Much of this site on a GNAT-family acetyltransferase domain from Desemzia is polar, with amide, basic and backbone groups surrounding a lone phenylalanine. Water already satisfies such groups well, so a binder that covers them must replace the hydrogen bonds it displaces while fitting an uneven surface. All structures and binding effects described here are computed, and none has been measured.

Target sequence: MTIIFKENQHLPEKAVHALYDSVGWSAYTKDMEKLLRGIRNSFTITAYKEQELIGLVRYITDKETILFVQDLLVKPDFQHQGIGGELLDRVLNKHPKVNQNLLLTDRTESTISFYKRQGFKMAEDLEAAAFVKDRRYDGM

Starting binder, 73 residues: LAEILRKAKDELDEEDFVKFVLAVLGPEYLNGDDEYMKEALKDIVSLYADGEYEFAVAHAMSLVEEIEEEENR

Co-folded model of the target and the binder:
């Protein structure tokens, strides 16, 4: 199985829609214009199988001090094959002098285990606190 | 063509490099039949107009890589 990784590719709307829908992120695909503008104003590394977009890591960085991973997704049929780890490794290896690499994710055991295997620590383990103002849930 | 664009990347700052890429590729692709290249260049134009030169360079280099792959076929 040959997986091709590319950086900062133009991503057609249909390919993005299919990828984000495949992992159940339908809230993102309800406003494709906003999603595509967000992707355009980010850095990306994409994974392809036979020219099909099957994985994406999207991130923002000042290239000096901080990097934030916005999205990391792999189509269900391609999960658990190391593709997500490879995408994340490629981001971190591209920016090796950036010392503060951050993300926010769900608290499922498998997700936490995945990021710990990739070398991340939870903020509380670093004597740090994380604060979030998350407007996606306004009116809850 | 890829070689010329890569040399420009090495010699110009980000703003001038993006301007050069648009000048070289724009005439062929912005009104052409290659929808991928056309839409990719439109994104670069938007980023350049907004002063987002780092993202514009990243997108431009993706196109340079596509051109290089085609030239090496």
């Amino acid at each position: 199985m040959t997986i091709i990784f590319k950086e900062n590719q133009h991503l057609p709307e249909k390919a993005v829609h299919a990828l984000y829908d495949s992992v159940g992120w339908s809230a993102y695909t309800k406003d494709m214009e906003k999603l595509l503008r967000g992707i355009r104003n980010s850095f990306t590394i994409t994974a392809y199988k036979e020219q099909e977009l099957i994985g994406l890591v999207r991130y923002i960085t000042d290239k000096e001090t901080i990097l934030f991973v916005q999205d990391l997704l792999v189509k269900p049929d391609f999960q658990h094959q190391g593709i997500g780890g490879e995408l994340l490794d490629r981001v971190l290896n591209k920016h090796p002098k950036v010392n503060q690499n951050l993300l926010l994710t769900d608290r499922t055991e498998s997700t936490i285990s995945f990021y710990k295997r990739q070398g991340f620590k939870m903020a509380e383990d670093l004597e740090a606190a994380a604060f979030v103002k998350d407007r996606r849930y306004d009116g809850m | 063509l890829a070689e010329i664009l890569r040399k420009a990347k090495d010699e110009l700052d980000e703003e001038d490099f993006v301007k050069f890429v648009l000048a070289v590729l724009g005439p062929e692709y912005l009104n052409g039949d290659d929808e991928y290249m056309k839409e990719a260049l439109k994104d670069i134009v938007s980023l350049y107009a907004d002063g987002e030169y780092e993202f514009a360079v990243a997108h431009a280099m993706s196109l340079v890589e596509e051109i290089e792959e085609e030239e090496n076929r």

The binder's third helix lies against target His10 and Arg40. Its fourth helix runs past target Lys6 to Gln9 and Arg40 to Phe43. Every change is made in the binder, and each mutant is compared with the baseline, the best design up to that point.

## Mutant 1: Tyr36→Phe/Ala58→Met

Tyr36 rests on target His10 and hydrogen-bonds to its backbone, while Ala58 sits against target Asn8 and Phe43. Applied to this binder, the changes are predicted to be detrimental to binding. Phe36 contacts target His10 and Pro12 but has no hydroxyl to make the bond, and Met58 reaches no new partners. The missing hydroxyl or the added bulk could be responsible.

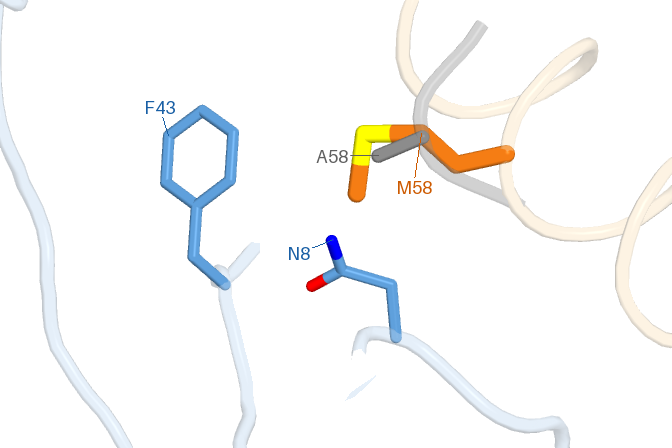
Ala58→Met beside target Asn8 and Phe43, with the old side chain gray, the new one orange and target residues blue. Dashes in these pictures mark polar contacts in a single prediction; the text follows the consensus of the predictions, so the two can differ.

## Mutant 2: Glu52→Thr/Phe55→Thr

Glu52, in a loop, grazes target Asn41, and Phe55 covers target Asn41, Ser42 and Phe43. In the model, the changes leave the binder about as sticky as before, and the baseline stays. Thr52 remains peripheral and Thr55 keeps only Asn41, while binder Ser46 gains a hydrogen bond to target Arg40. The large ring appears dispensable, though new contacts may offset its loss.

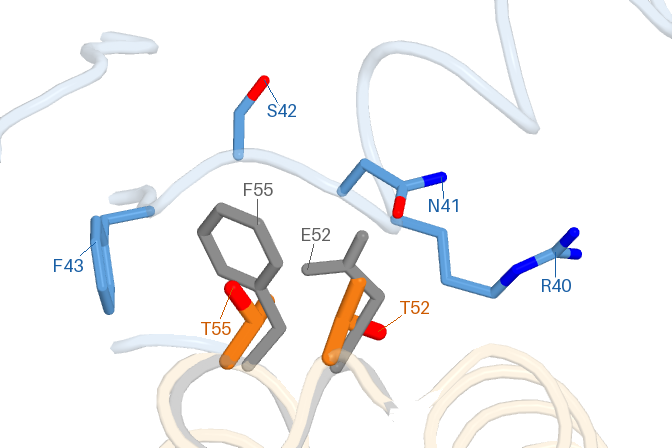
Phe55→Thr and Glu52→Thr with target Arg40, Asn41, Ser42 and Phe43.

## Mutant 3: Leu47→Tyr/Phe55→Gln

Leu47 leans on target Arg40, and Phe55 spans target Asn41 to Phe43. What follows from these changes is a predicted impairment of binding. Tyr47 and Gln55 hydrogen-bond to the target backbone at Arg40 and Ser42, respectively, and Arg40 trades its salt bridge with binder Asp43 for one with Asp50. The new polar contacts may not repay the cost of shedding water.

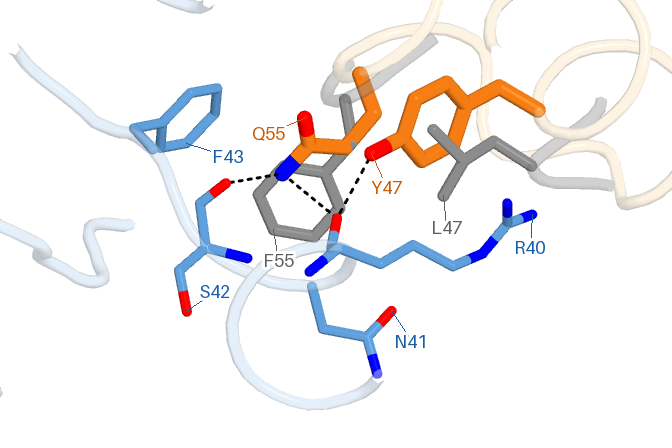
Phe55→Gln and Leu47→Tyr against target Arg40 through Phe43.

## Mutant 4: Leu47→Glu/Glu66→Thr

Leu47 contacts target Arg40, and Glu66 hydrogen-bonds to target Gln9. The computed verdict is poorer binding. Glu47 lies against the arginine without forming a salt bridge, Thr66 makes no lasting contact, and binder His59 loses its bond to the Arg40 backbone. Leucine may suit the arginine's hydrocarbon stem better than an acid does, although either change could carry the cost.

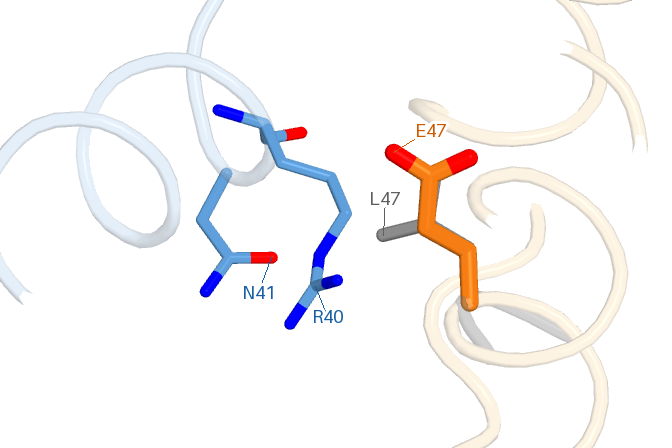
Leu47→Glu near target Arg40 and Asn41.

## Mutant 5: Ser62→Ala/Glu69→Met

Ser62 hydrogen-bonds to target Gln9 and the Asn8 backbone, and Glu69 forms a salt bridge with target Lys6. Binding is predicted to be essentially unchanged, so the baseline is kept. Ala62 nestles against Asn8, Met69 only brushes Lys6, and binder Glu66 lets go of Gln9. These polar links seem to contribute little net benefit, perhaps because water competes for them.

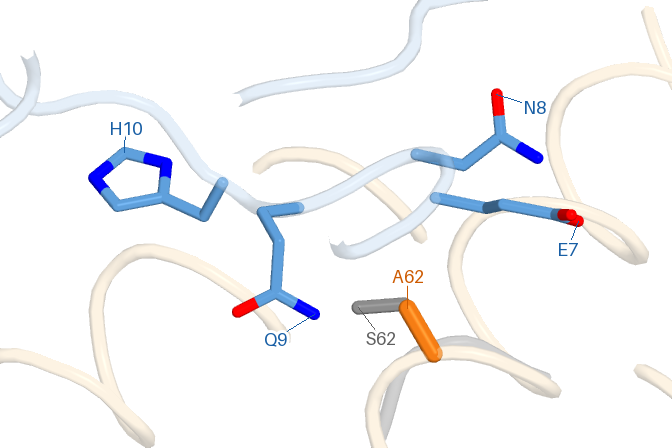
Ser62→Ala beside target Glu7, Asn8, Gln9 and His10.

## Mutant 6: Asp43→Ser/Glu54→Gln

Binder Asp43 hydrogen-bonds to target His10 and pairs with target Arg40, whereas Glu54 skims target Phe43 and Lys63. The modelled interaction keeps roughly the strength of the baseline, and neither change is adopted. Ser43 scarcely reaches its partners, but Gln54 settles against Phe43 and hydrogen-bonds to Lys63. Either gain and loss cancel, or neither matters much.

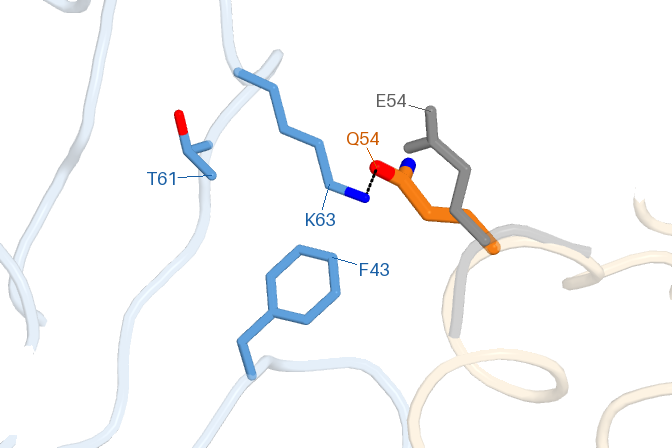
Glu54→Gln with target Phe43, Thr61 and Lys63.

## Mutant 7: Glu39→Leu/Ala40→Glu

Binder Glu39 and Ala40 both press against target His10. Together, the changes are expected to harm binding. Both new residues still touch His10, and Glu40 bonds to its backbone, but binder Asp43 and His59 lose contacts with target Arg40. A larger residue at binder position 40 may nudge the helices out of place.

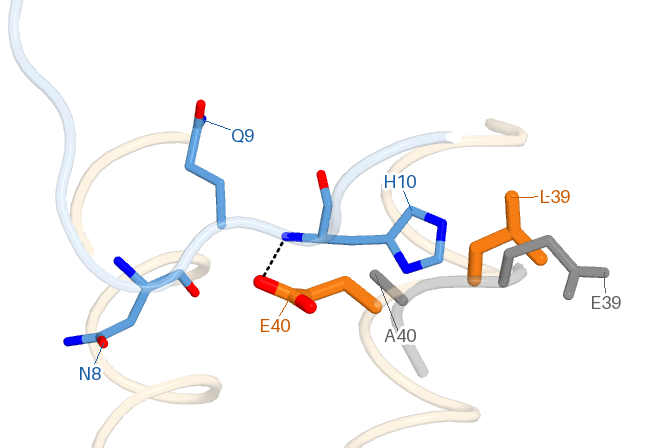
Ala40→Glu and Glu39→Leu near target Asn8, Gln9 and His10.

## Mutant 8: Tyr36→Phe/Phe55→Lys

Tyr36 holds target His10 through packing and a backbone bond, and Phe55 lies over target Asn41 to Phe43. These changes render the binder far less sticky in the prediction. No reliable bound arrangement emerges, so contacts cannot explain the result. One possibility is that a positive charge near target Arg40 compounds the loss of the tyrosine hydroxyl.

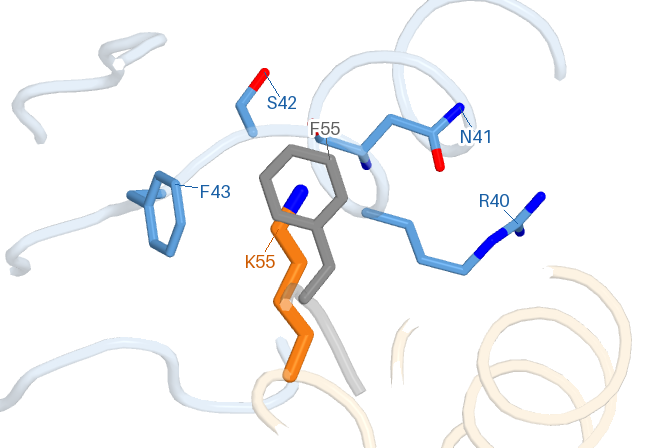
Phe55→Lys with target Arg40, Asn41, Ser42 and Phe43.

## Mutant 9: His59→Asp/Ser62→Asn

His59 touches target Arg40 and bonds to its backbone, while Ser62 bonds to target Asn8 and Gln9. The predicted consequence is severe impairment. The mutant cannot be placed on the target with confidence. Aspartate would be a poor partner for backbone carbonyl oxygens, and asparagine may crowd the space serine occupied, but both explanations are conjecture.

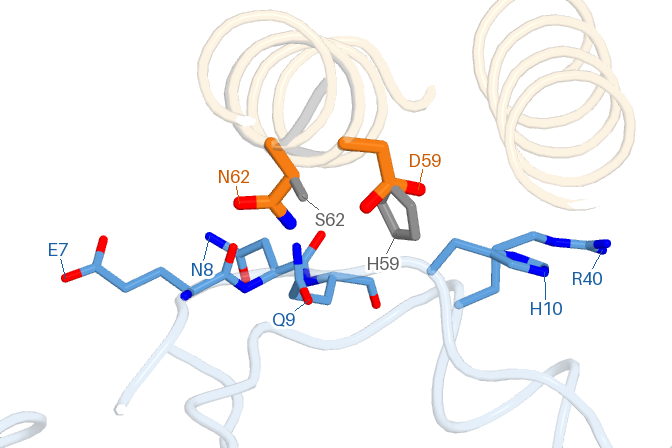
Ser62→Asn and His59→Asp, laid onto the baseline's pose, near target Glu7 to His10 and Arg40.

## Mutant 10: Ala58→Leu/His59→Ile

Ala58 fits against target Asn8 and Phe43, and His59 bonds to the target backbone at Arg40. On balance, the model predicts poorer binding. Leu58 keeps the same partners, while Ile59 cannot hydrogen-bond through its side chain and only grazes the target. This suggests that position 59 needs a donor, that position 58 has little room, or both.

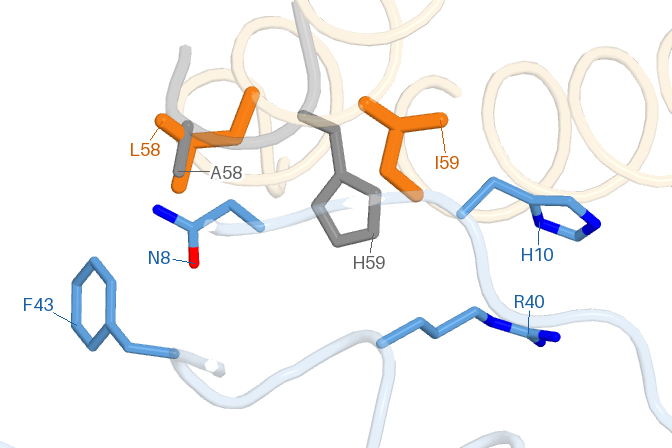
Ala58→Leu and His59→Ile among target Asn8, His10, Arg40 and Phe43.

## Mutant 11: Asp43→Gln/Ser62→Lys

Binder Asp43 links target His10 and Arg40, and Ser62 bonds to target Asn8 and Gln9. Predicted binding is greatly weakened relative to the baseline, and the way this mutant docks is uncertain. Since mutants carrying Ser43 or Ala62 are tolerated, the added bulk is a likelier cause than the lost bonds.

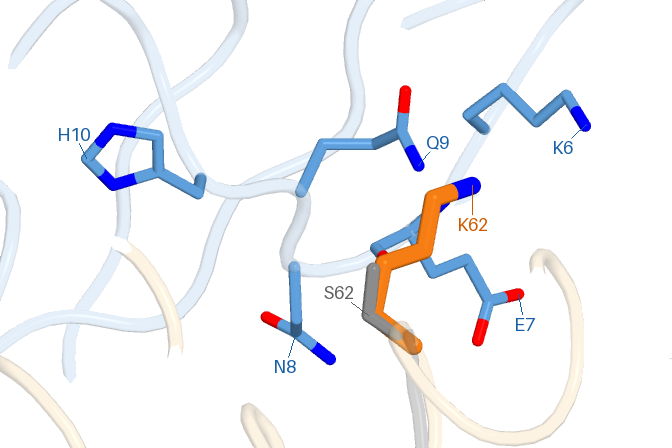
Ser62→Lys, superimposed on the baseline's pose, beside target Lys6 through His10.

## Mutant 12: Phe55→Val/His59→Lys

Phe55 covers target Asn41 to Phe43, and His59 engages target Arg40. The computed interaction gains strength, and this mutant becomes the baseline. Val55 retains Asn41 and Phe43. Lys59 lies along target Asn8 and hydrogen-bonds to the backbone of target Ile39, Arg40 and Ser42, while binder Asp43 loses its salt bridge.

Carbonyl oxygens at the end of a helix make a natural pocket for an ammonium group, which plausibly explains the gain. The smaller valine may also help, and the two changes are not tested separately.

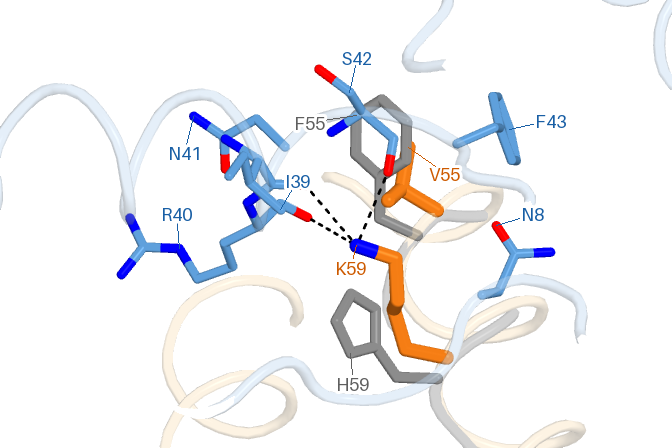
Phe55→Val and His59→Lys with target Asn8 and Ile39 through Phe43.

## Mutant 13: Ser46→Ile/Glu54→Asp

In the new baseline, Ser46 touches target Arg40, and Glu54 brushes target Phe43, Asp62 and Lys63. The changes are predicted to benefit binding, and both are carried forward. Ile46 lies against Arg40, Asp54 stays marginal, and binder Asp43 loses its bond to target His10. Isoleucine may cover the arginine's stem better, but the contacts do not clearly identify the cause.

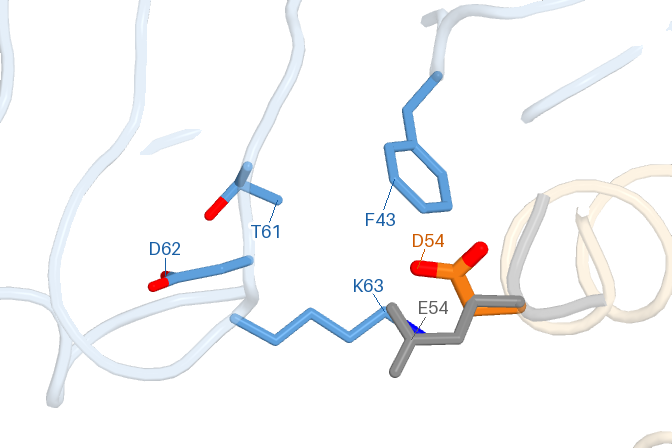
Glu54→Asp near target Phe43, Thr61, Asp62 and Lys63.

## Mutant 14: Glu39→Asn/Ala40→Gln

Binder Glu39 and Ala40 still rest on target His10. The changes make the modelled binder much less sticky. Asn39 keeps that contact and Gln40 bonds to the target backbone at Asn8 and His10, but binder Lys59 loses its backbone bonds to target Ile39, Arg40 and Ser42. The longer Gln40 may shift the binder enough to unseat the lysine.

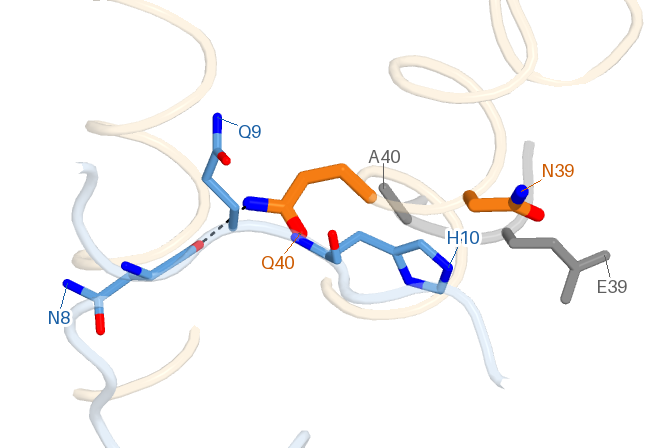
Ala40→Gln and Glu39→Asn against target Asn8, Gln9 and His10.

## Mutant 15: Ala40→Thr/Gly51→Glu

Ala40 contacts target His10, while Gly51 sits in a loop with no persistent target contact. A large impairment of binding is predicted. Thr40 hardly meets His10, Glu51 finds no partner, and binder Lys59 releases target Asn8, Ile39 and Arg40. The branched threonine may fit poorly, or replacing glycine may strain the turn between the helices.

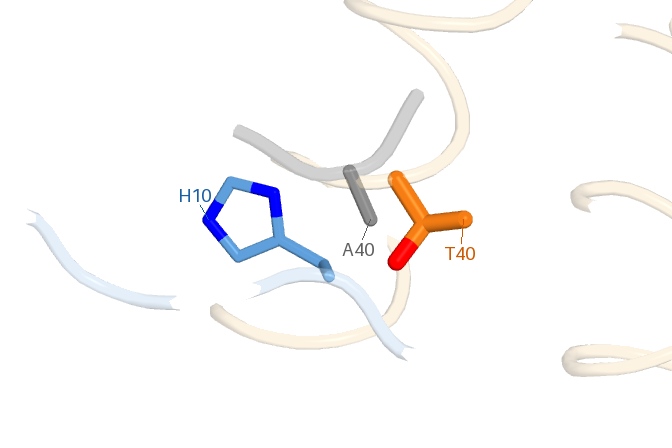
Ala40→Thr beside target His10.

## Mutant 16: Glu39→Pro/Ala58→Glu

Glu39 touches target His10, and Ala58 touches target Asn8 and Phe43. The model's verdict is much poorer binding. Pro39 stays on His10, and Glu58 forms salt bridges with target Lys63 and Lys94 but also approaches the like-charged target Glu7. Binder Lys59 loses its bond to target Arg40. Crowding, repulsion or a proline-distorted helix could outweigh the new ion pairs.

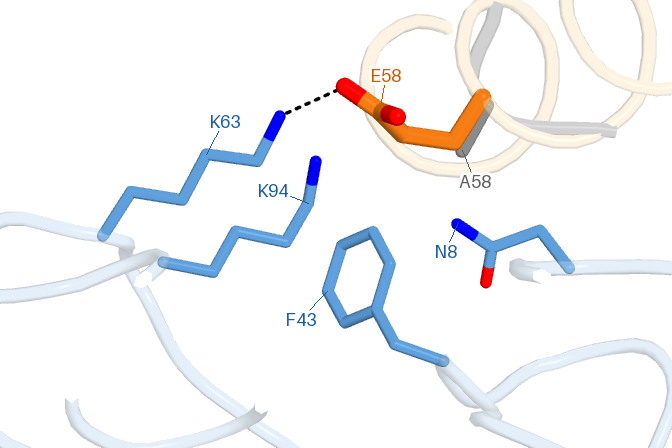
Ala58→Glu with target Asn8, Phe43, Lys63 and Lys94.

## Mutant 17: Tyr36→Phe/Glu39→Ile

Tyr36 and Glu39 both lie against target His10. Computed binding falls far below the baseline, and no dependable bound structure is found. Tyr36 no longer makes its backbone bond in this baseline, so the contacts offer no clear explanation. Both changes remove polar groups, which this part of the interface may need.

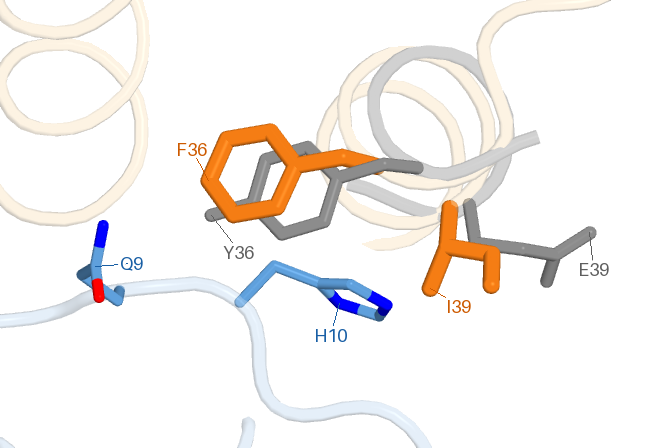
Tyr36→Phe and Glu39→Ile, overlaid on the baseline's pose, near target Gln9 and His10.

## What the target asks of a binder

The best design is mutant 13, which differs from the start by Ser46→Ile/Glu54→Asp/Phe55→Val/His59→Lys. It is predicted to bind far better than the start, with a confidently modelled interface.

Final binder: LAEILRKAKDELDEEDFVKFVLAVLGPEYLNGDDEYMKEALKDIVILYADGEYDVAVAKAMSLVEEIEEEENR

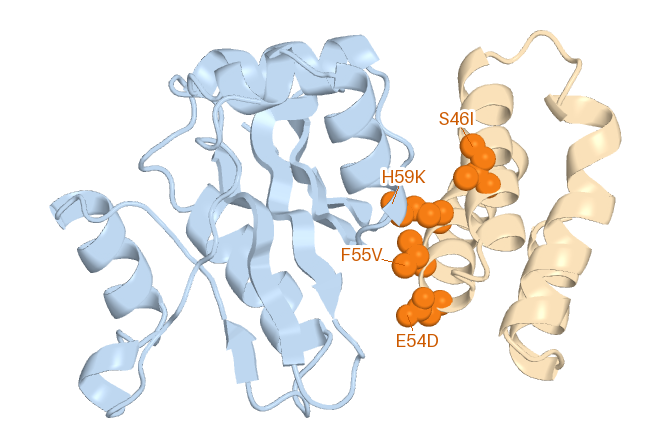
The final complex, with the target pale blue, the binder pale orange and side chains that differ from the start as orange spheres.

Because the changes come in pairs, preferences at single positions remain inferences. The predictions favor lysine at binder position 59, donating hydrogen bonds to the target backbone at Ile39, Arg40 and Ser42. Around it, they favor aliphatic Ile46 and Leu47 against target Arg40, and compact Val55 against target Asn41 and Phe43. Asp54 accompanies these without a clear role.

They also favor small residues where the helices meet target Asn8 and His10: alanine at binder positions 40 and 58, and serine or alanine at 62. Tyr36 and Glu39 are best kept beside target His10, since every mutant replacing either fares worse. The salt bridges from binder Asp43 and Glu69 appear expendable.

The predictions disfavor enlarging those small residues, an acidic or aliphatic side chain at 59, long polar side chains at 55, and polar replacements for Leu47. Extra hydrogen bonds or salt bridges elsewhere bring no predicted benefit in mutants that loosen Lys59's hold on the target backbone.